# A nanobody against the bleomycin resistance protein

The nanobody covers a patch of the bleomycin resistance protein made of several strands, a short helical stretch and neighbouring loops. Charged and polar side chains mingle there with exposed backbone and hydrophobic groups.

Target sequence: MPNTIEFCHAIPVMPALDLSKAIAFYEQQLGFIKKFVYDDYVGISRGSVEVHLWLCNDPQIPENTSCRINVKNIEELYEEYWRANVIHPNGKLVVKPWGLKEFVILDLNRNAIHFAETVL

Starting nanobody: QVQLVESGGGLVQAGGSLRLSCAASGFSISGLPIAWYRQAPGKEREWVAAIIGSRNTTKYADSVKGRFTISRDNAKNTVYLQMNSLKPEDTAVYYCYVDGHRVYWGQGTQVTVSA

Modelled complex:
């Protein structure tokens, strides 16, 4: 039988201005776990989601960077992050016209992370 | 400074019309997904109209279809909600919302529809 190409997953690679502070934020505030650490590049994960951070010297780059993470039980995650005081007033959990329930956070460098779950 | 400012709300009798405006400053709305939401006292904020993409595809909640029309004027960096045949159930604070890499909300404008 011929080999079948399989796309498995993607890993967002996002800028961080200080990798040690970024690891601390993602672990302590967002519940991620570090996977590997190099001088200028780190990997973090939560569940099946993996994110990489690269050392960046330009604060404008995080200001214009975003990623989207699909989750299950988004209401429970929103409550967790609300209790952790990471929910920005502009990032409220809402149902979007295109069928997603979504909230948005800014990380310590103001990268935007959209958490979303499909609704009926 | 990034800002969305709604205007055009007010008190109107049932059956009347209002036109809401949302002026954006500090960024361009061209090509971005835009929606109007509303929130009545004690209720969750809900979308009522959206305009999406460069072809200005529109979408409406069932409760407002045929009565509300969303549009935008890129030259004025402004989005509009024309509200016709207003009902007391349309009474709410109306919010302009812009989606993108970041998300933005206006401060809201009150619409009150009396019987």
């Amino acid at each position: 039988m011929p080999n079948t190409i399989e796309f498995c997953h993607a890993i967002p690679v996002m800028p961080a201005l200080d990798l040690s502070k970024a690891i601390a934020f993602y672990e302590q505030q967002l519940g991620f776990i570090k996977k590997f650490v190099y001088d200028d590049y780190v990997g973090i994960s939560r569940g099946s989601v993996e994110v990489h951070l690269w050392l960046c010297n330009d604060p404008q780059i995080p200001e214009n960077t975003s990623c989207r993470i699909n989750v299950k039980n988004i209401e429970e995650l929103y409550e967790e992050y609300w209790r952790a005081n990471v929910i920005h007033p502009n990032g409220k959990l809402v149902v979007k016209p295109w069928g997603l329930k979504e909230f948005v956070i800014l990380d310590l460098n103001r990268n935007a992370i959209h958490f979303a779950e499909t609704v009926l | 400074q990034v800002q969305l400012v709604e205007s055009g709300g007010g008190l109107v009798q049932a059956g009347g019309s209002l036109r809401l405006s949302c002026a954006a400053s500090g960024f361009s709305i061209s090509g971005l997904p835009i929606a109007w939401y509303r929130q009545a006292p004690g209720k969750e904020r809900e979308w009522v109209a959206a305009i999406i993409g460069s072809r200005n595809t529109t979408k409406y909640a069932d409760s407002v279809k045929g009565r509300f029309t969303i549009s935008r004027d890129n030259a004025k960096n402004t989005v509009y909600l024309q509200m016709n045949s207003l009902k007391p159930e349309d009474t709410a604070v109306y919010y302009c919302y812009v989606d993108g890499h970041r998300v933005y909300w206006g401060q809201g404008t009150q619409v009150t529809v009396s019987a």

Every structure and outcome described here is computed, and none is measured. Numbering runs sequentially along each chain, without an antibody scheme. Each round is compared with the baseline, the best design so far.

Initially, the binder's CDR1, CDR2 and framework gather around target Val94 to Trp98, while CDR3 stretches from target Lys96 toward Glu63, Ser66 and His114.

## CDR3 across the strands

Round 1 changes binder His101 to Asp and Val103 to Thr, which is predicted to be advantageous. Asp101 keeps the hydrogen bonds to target Ser66 and, through its backbone, His114. Thr103 resembles valine in shape but carries a hydroxyl, and trades contact with target Val104 for a hydrogen bond to the Asn90 backbone. Either substitution could account for the gain, and both enter the baseline.

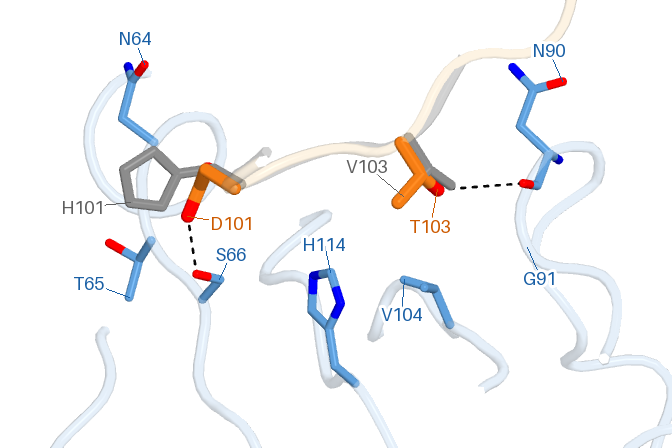
His101 to Asp and Val103 to Thr near target Ser66, Asn90 and His114, with old side chains gray, new ones orange and target residues blue. In every panel, a dashed line is a polar contact in that particular model; a bond that most other predictions lack is treated as absent in the text.

In round 2, binder Asp99 to Met with Arg102 to Gln is predicted to be severely damaging. Asp99 normally forms a salt bridge with target Lys96, while Arg102 hydrogen-bonds to the backbone of Pro62, Glu63, Thr65 and Arg110. Both charges disappear, and the nanobody can no longer be placed reliably.

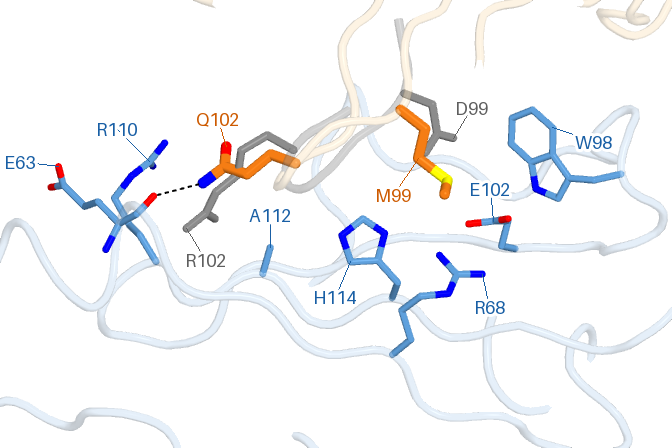
Asp99 to Met and Arg102 to Gln near target Glu63, Trp98 and Arg110.

## CDR1 and CDR2 around the proline loop

Round 3, binder Ala35 to Val, is predicted to be advantageous. Alanine only grazes target Pro97, whereas valine rests against its ring, probably filling a small hydrophobic gap. Val35 joins the baseline.

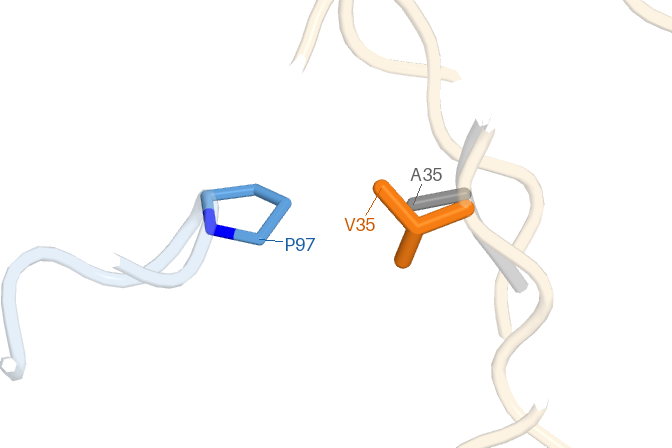
Ala35 to Val beside target Pro97.

Binder Thr57 to Arg, in round 4, is predicted to be tolerated, with no real gain. Neither residue makes lasting contact with the target, so the added charge apparently finds no partner. The baseline keeps threonine.

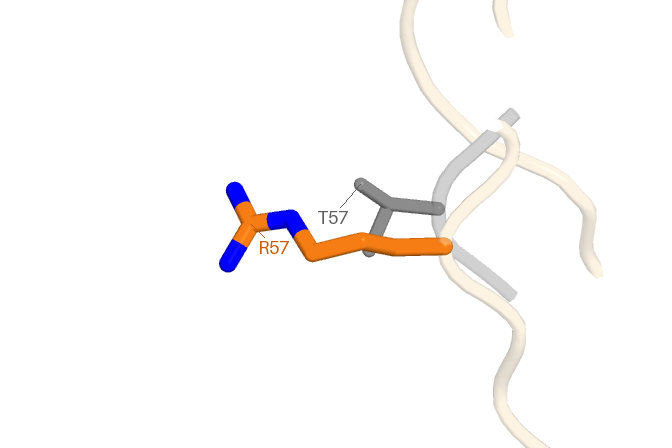
Thr57 to Arg, with no target residue close enough to draw.

## CDR3 from the helical stretch to the lysine

Round 5 pairs binder Ser54 to Ala with Asp101 to Asn, and the predicted effect is neutral. Position 54 stays clear of the target. Asn101 preserves aspartate's hydrogen bonds and adds one to the target's Asn64 backbone, suggesting that a negative charge is dispensable here. Neither substitution is retained.

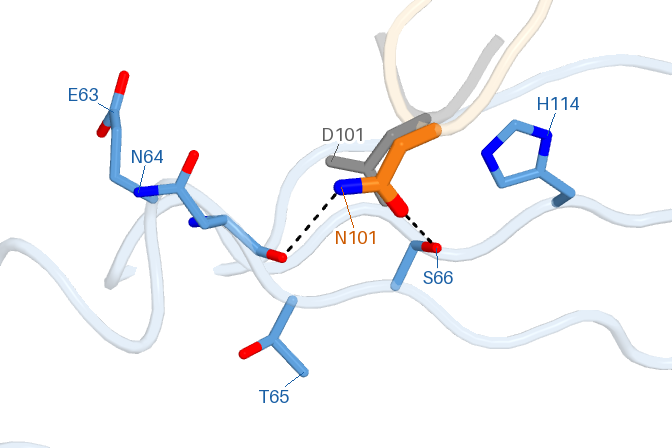
Asp101 to Asn near target Asn64, Ser66 and His114.

Combining binder Gly100 to Tyr with Arg102 to Gln in round 6 is predicted to be very damaging. No dependable binding arrangement emerges. Glycine lies just within reach of target His114, where a ring may not fit, but the loss of arginine's backbone bonds could equally be responsible.

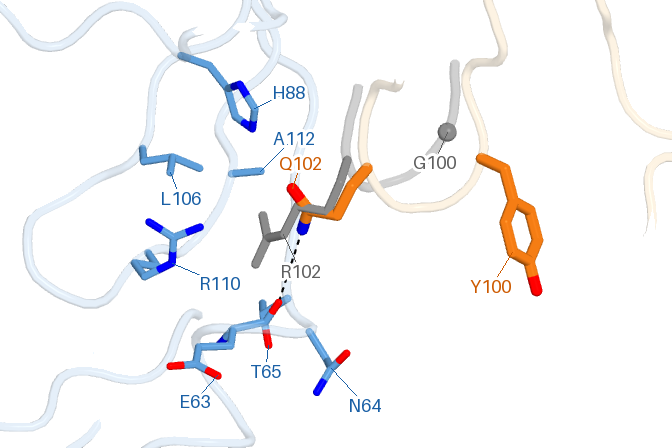
Gly100 to Tyr and Arg102 to Gln near target Glu63, Thr65 and Arg110.

Round 7 tries binder Tyr97 to Phe, which is predicted to be tolerated. The hydrogen bond to target Lys96 goes with the hydroxyl, but the ring still lies against the lysine and seems to be the useful part. Without a gain, Tyr97 stays.

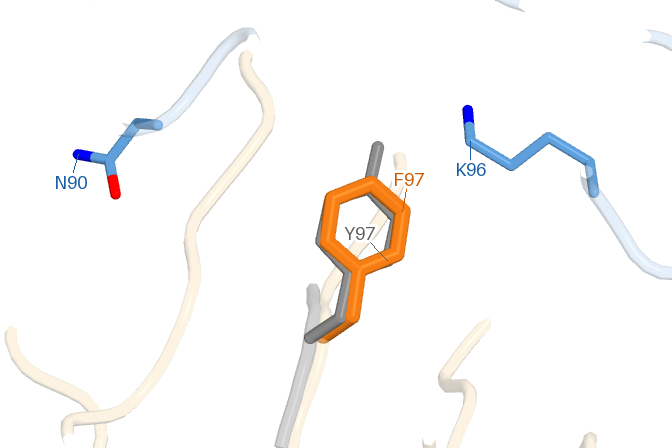
Tyr97 to Phe near target Asn90 and Lys96.

Binder Arg102 to Gly, alone in round 8, is predicted to be severely damaging. Arginine's guanidinium can donate hydrogen bonds to several target backbone carbonyls while its long stem meets Leu106 and Ala112. Glycine does neither, and the neighbouring bonds from binder Asp101 to target Ser66 and binder Thr103 to target Asn90 also vanish. Arginine appears to steady this stretch of CDR3.

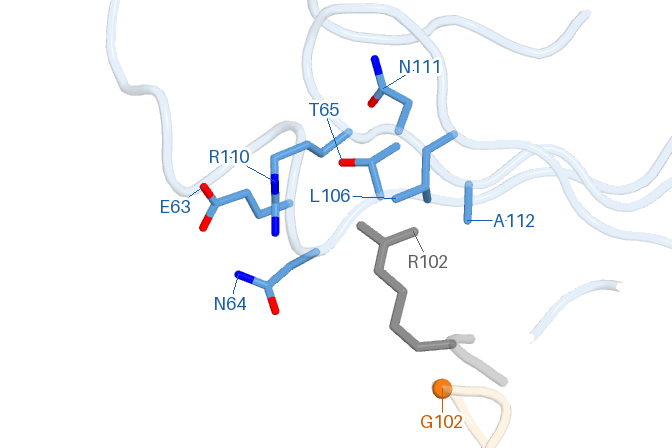
Arg102 to Gly near target Glu63, Leu106, Arg110 and Ala112.

For round 9, binder Asp101 to Phe, the prediction is damaging. The ring lies across target Asn64, Thr65 and Ser66 and the backbone bond to His114 survives, but the Ser66 hydrogen bond is lost. Histidine, aspartate and asparagine all make that bond, so this polar spot probably prefers a hydrogen-bonding partner.

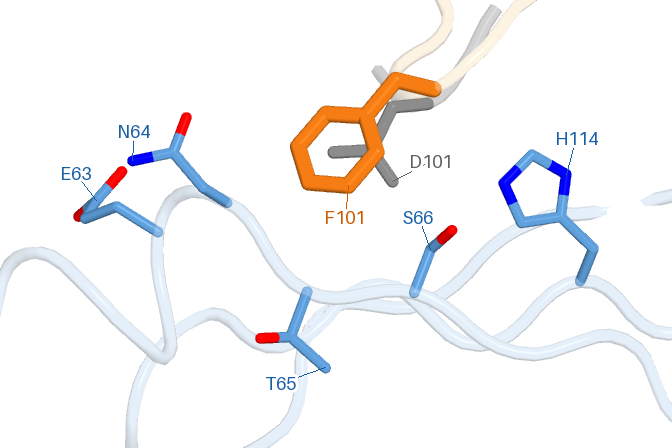
Asp101 to Phe near target Asn64, Thr65 and Ser66.

Round 10 brings binder Lys59 to His and Arg102 to Leu, a pair predicted to be highly damaging. The shorter histidine loses lysine's hydrogen bond to the target's Pro97 backbone. Leucine contacts target His88, Asn90 and Leu106 but cannot reproduce arginine's hydrogen bonds. With two sites disturbed, the cost cannot be apportioned.

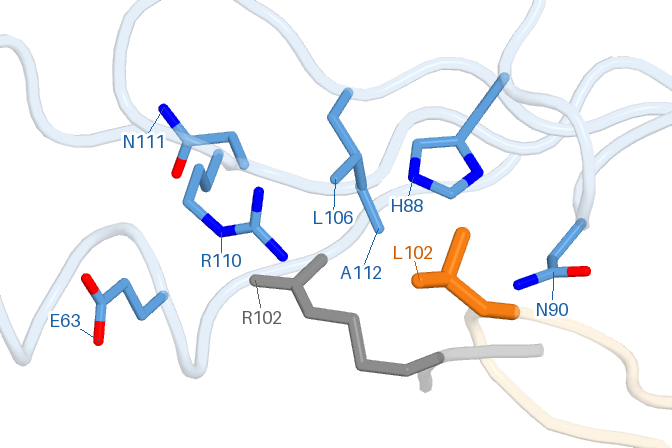
Arg102 to Leu near target His88, Asn90 and Leu106.

In round 11, binder Asp99 to Phe and Thr103 to His are together predicted to be severely damaging. Bulky rings replace the small partners of target Lys96 and Asn90. The modelled complex is too uncertain to show what either ring does.

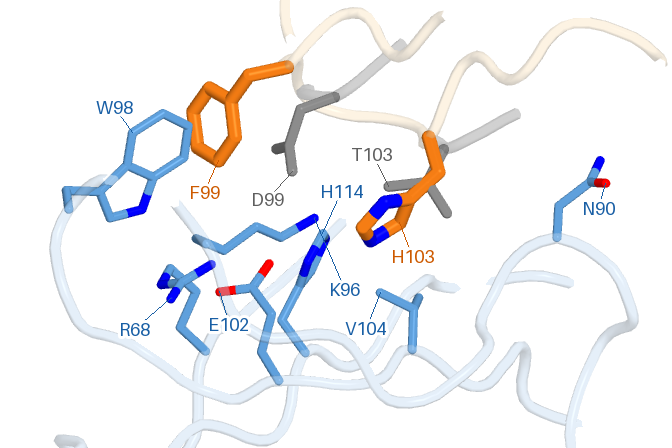
Asp99 to Phe and Thr103 to His near target Asn90, Lys96 and Trp98.

Binder Asp99 to Ser with Tyr104 to Asp, in round 12, is predicted to be very damaging too, again leaving the nanobody's position unresolved. Serine cannot form the salt bridge to target Lys96. Tyr104 only brushes target Asn90, though it might support the binder's own loop.

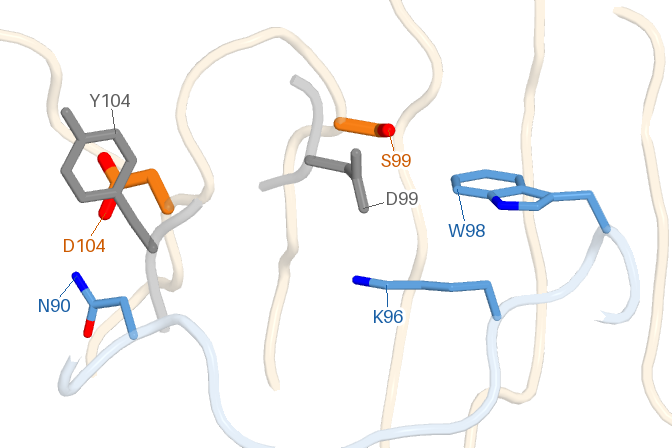
Asp99 to Ser and Tyr104 to Asp near target Asn90 and Lys96.

## CDR3 beside the asparagine loop

Round 13 substitutes binder Gly100 to Asn and Thr103 to Tyr, and is predicted to be damaging. Asn100 remains marginal to target His114. Tyr103 spreads over target Asn90, Gly91 and Val104 but gives up threonine's hydrogen bond, while binder Trp105 loses contact with target Lys92. Crowding or the loss of glycine's flexibility may be the cause.

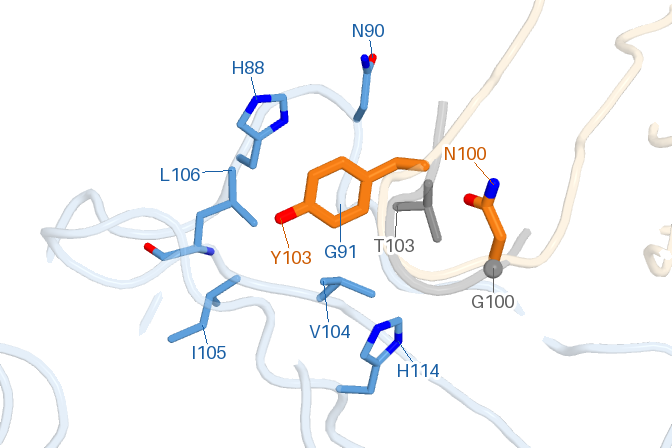
Gly100 to Asn and Thr103 to Tyr near target Asn90, Val104 and His114.

Changing binder Arg102 to Ile and Thr103 to Ile in round 14 is predicted to be tolerated. Ile102 has no stable target contact and binder Asp101 loses both hydrogen bonds, while Ile103 nestles against target His88, Asn90 and Val104. That hydrophobic contact may compensate, although the contacts do not fully explain the result. Arginine is thus replaceable in at least one context, but the baseline stands.

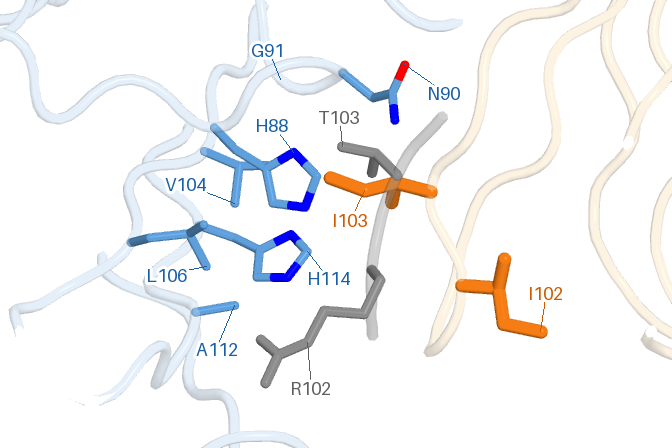
Arg102 to Ile and Thr103 to Ile near target His88, Asn90 and Val104.

## The lysine and tryptophan edge

Round 15 couples binder Ile34 to Met with Tyr97 to Phe, and is predicted to be advantageous. Phe97 again leans on target Lys96, and binder Trp47 gains contact with target Val95. Since Phe97 alone is neutral, Met34 seems to make the difference. Like isoleucine, it does not engage the target, so it may act through the nanobody's internal packing. Both are carried forward.

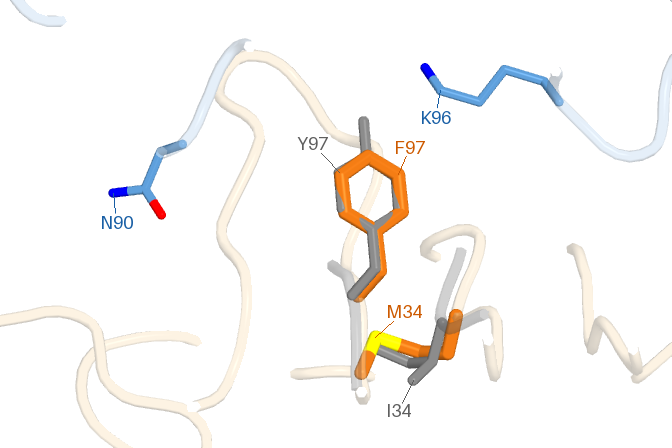
Ile34 to Met and Tyr97 to Phe, with target Asn90 and Lys96.

In round 16, binder Phe97 to Val with Asp99 to Tyr is predicted to be severely damaging. Valine falls short of target Lys96, and tyrosine touches Lys96 and Trp98 without supplying a salt bridge. The lysine loses both its original ring and its countercharge, and binder Asp101 loses its hydrogen bonds.

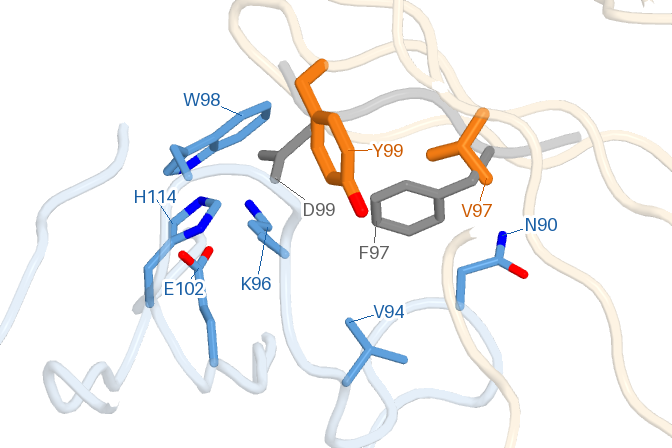
Phe97 to Val and Asp99 to Tyr near target Lys96 and Trp98.

Round 17, binder Ile52 to Val plus Arg102 to Ser, is predicted to be highly damaging. Both side chains shrink and lose their partners: target Trp98 for position 52, and the backbone groups, Leu106 and Ala112 for position 102. Serine may suffice to explain this, given the result with glycine.

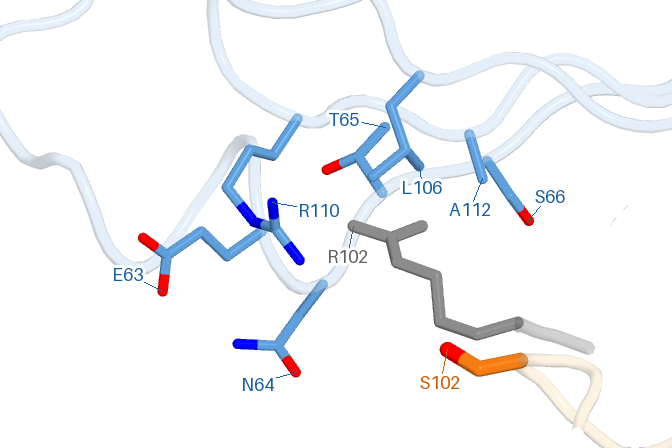
Arg102 to Ser near target Glu63, Thr65, Leu106 and Arg110.

Binder Pro33 to Met is predicted to be damaging in round 18. Methionine still touches target Trp98, but binder Asp99 loses contact with that ring and binder Lys59 loses its bond to the target's Pro97 backbone. Compact, rigid proline probably lets these neighbours fit together better.

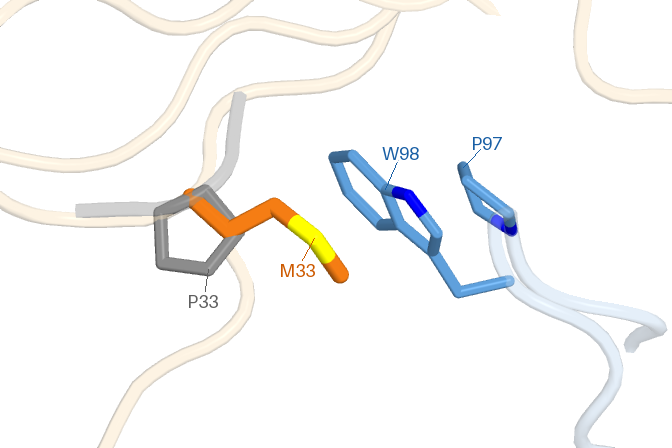
Pro33 to Met beside target Pro97 and Trp98.

Round 19 combines binder Phe97 to Tyr with Gly100 to Met, and is predicted to be very damaging. Tyrosine regains its hydrogen bond to target Lys96, but methionine finds no partner, and binder Ile52 and Asp99 both lose target Trp98. The two rings perform alike in round 7, so suspicion falls on replacing glycine, which may let CDR3 turn tightly.

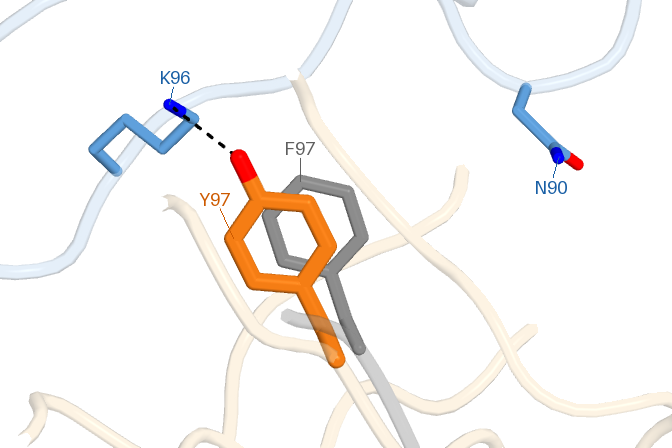
Phe97 to Tyr near target Asn90 and Lys96.

## The whole interface

The best design is that of round 15, carrying Met34, Val35, Phe97, Asp101 and Thr103. It is predicted to be far better than the starting nanobody, with a confidently modelled interface.

Final sequence: QVQLVESGGGLVQAGGSLRLSCAASGFSISGLPMVWYRQAPGKEREWVAAIIGSRNTTKYADSVKGRFTISRDNAKNTVYLQMNSLKPEDTAVYYCFVDGDRTYWGQGTQVTVSA

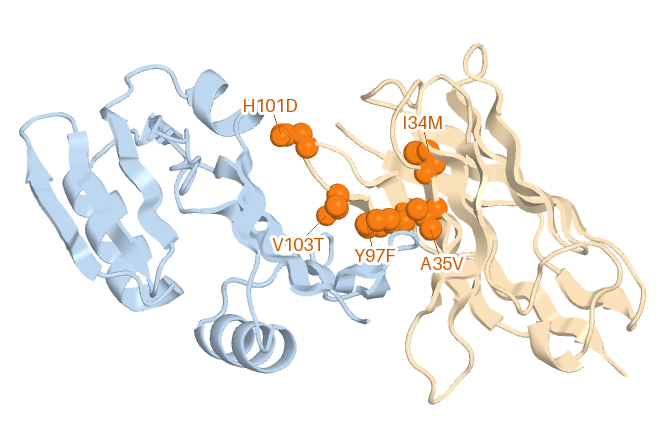
The final complex, with the target pale blue, the binder pale orange and side chains that differ from the start as orange spheres.

The predictions favor a close hydrophobic fit around target Pro97 and Trp98, supplied by binder Pro33, Val35, Trp47 and Ile52, with Met34 apparently helping indirectly. Binder Tyr37 and Trp105 cover target Val94. For target Lys96, they favor an aromatic ring at binder position 97 and aspartate at 99, although those replacements of Asp99 all come with a second substitution.

Across the strands, they favor glycine at binder position 100, also changed only in pairs, and a small hydrogen-bonding side chain at 101 for target Ser66. Arg102 suits the target backbone around Glu63 and Arg110, and Thr103 suits that of Asn90; isoleucines at both positions are the one comparable alternative seen. The predictions argue against methionine at 33, phenylalanine at 101, large rings at 103 and very small side chains at 102.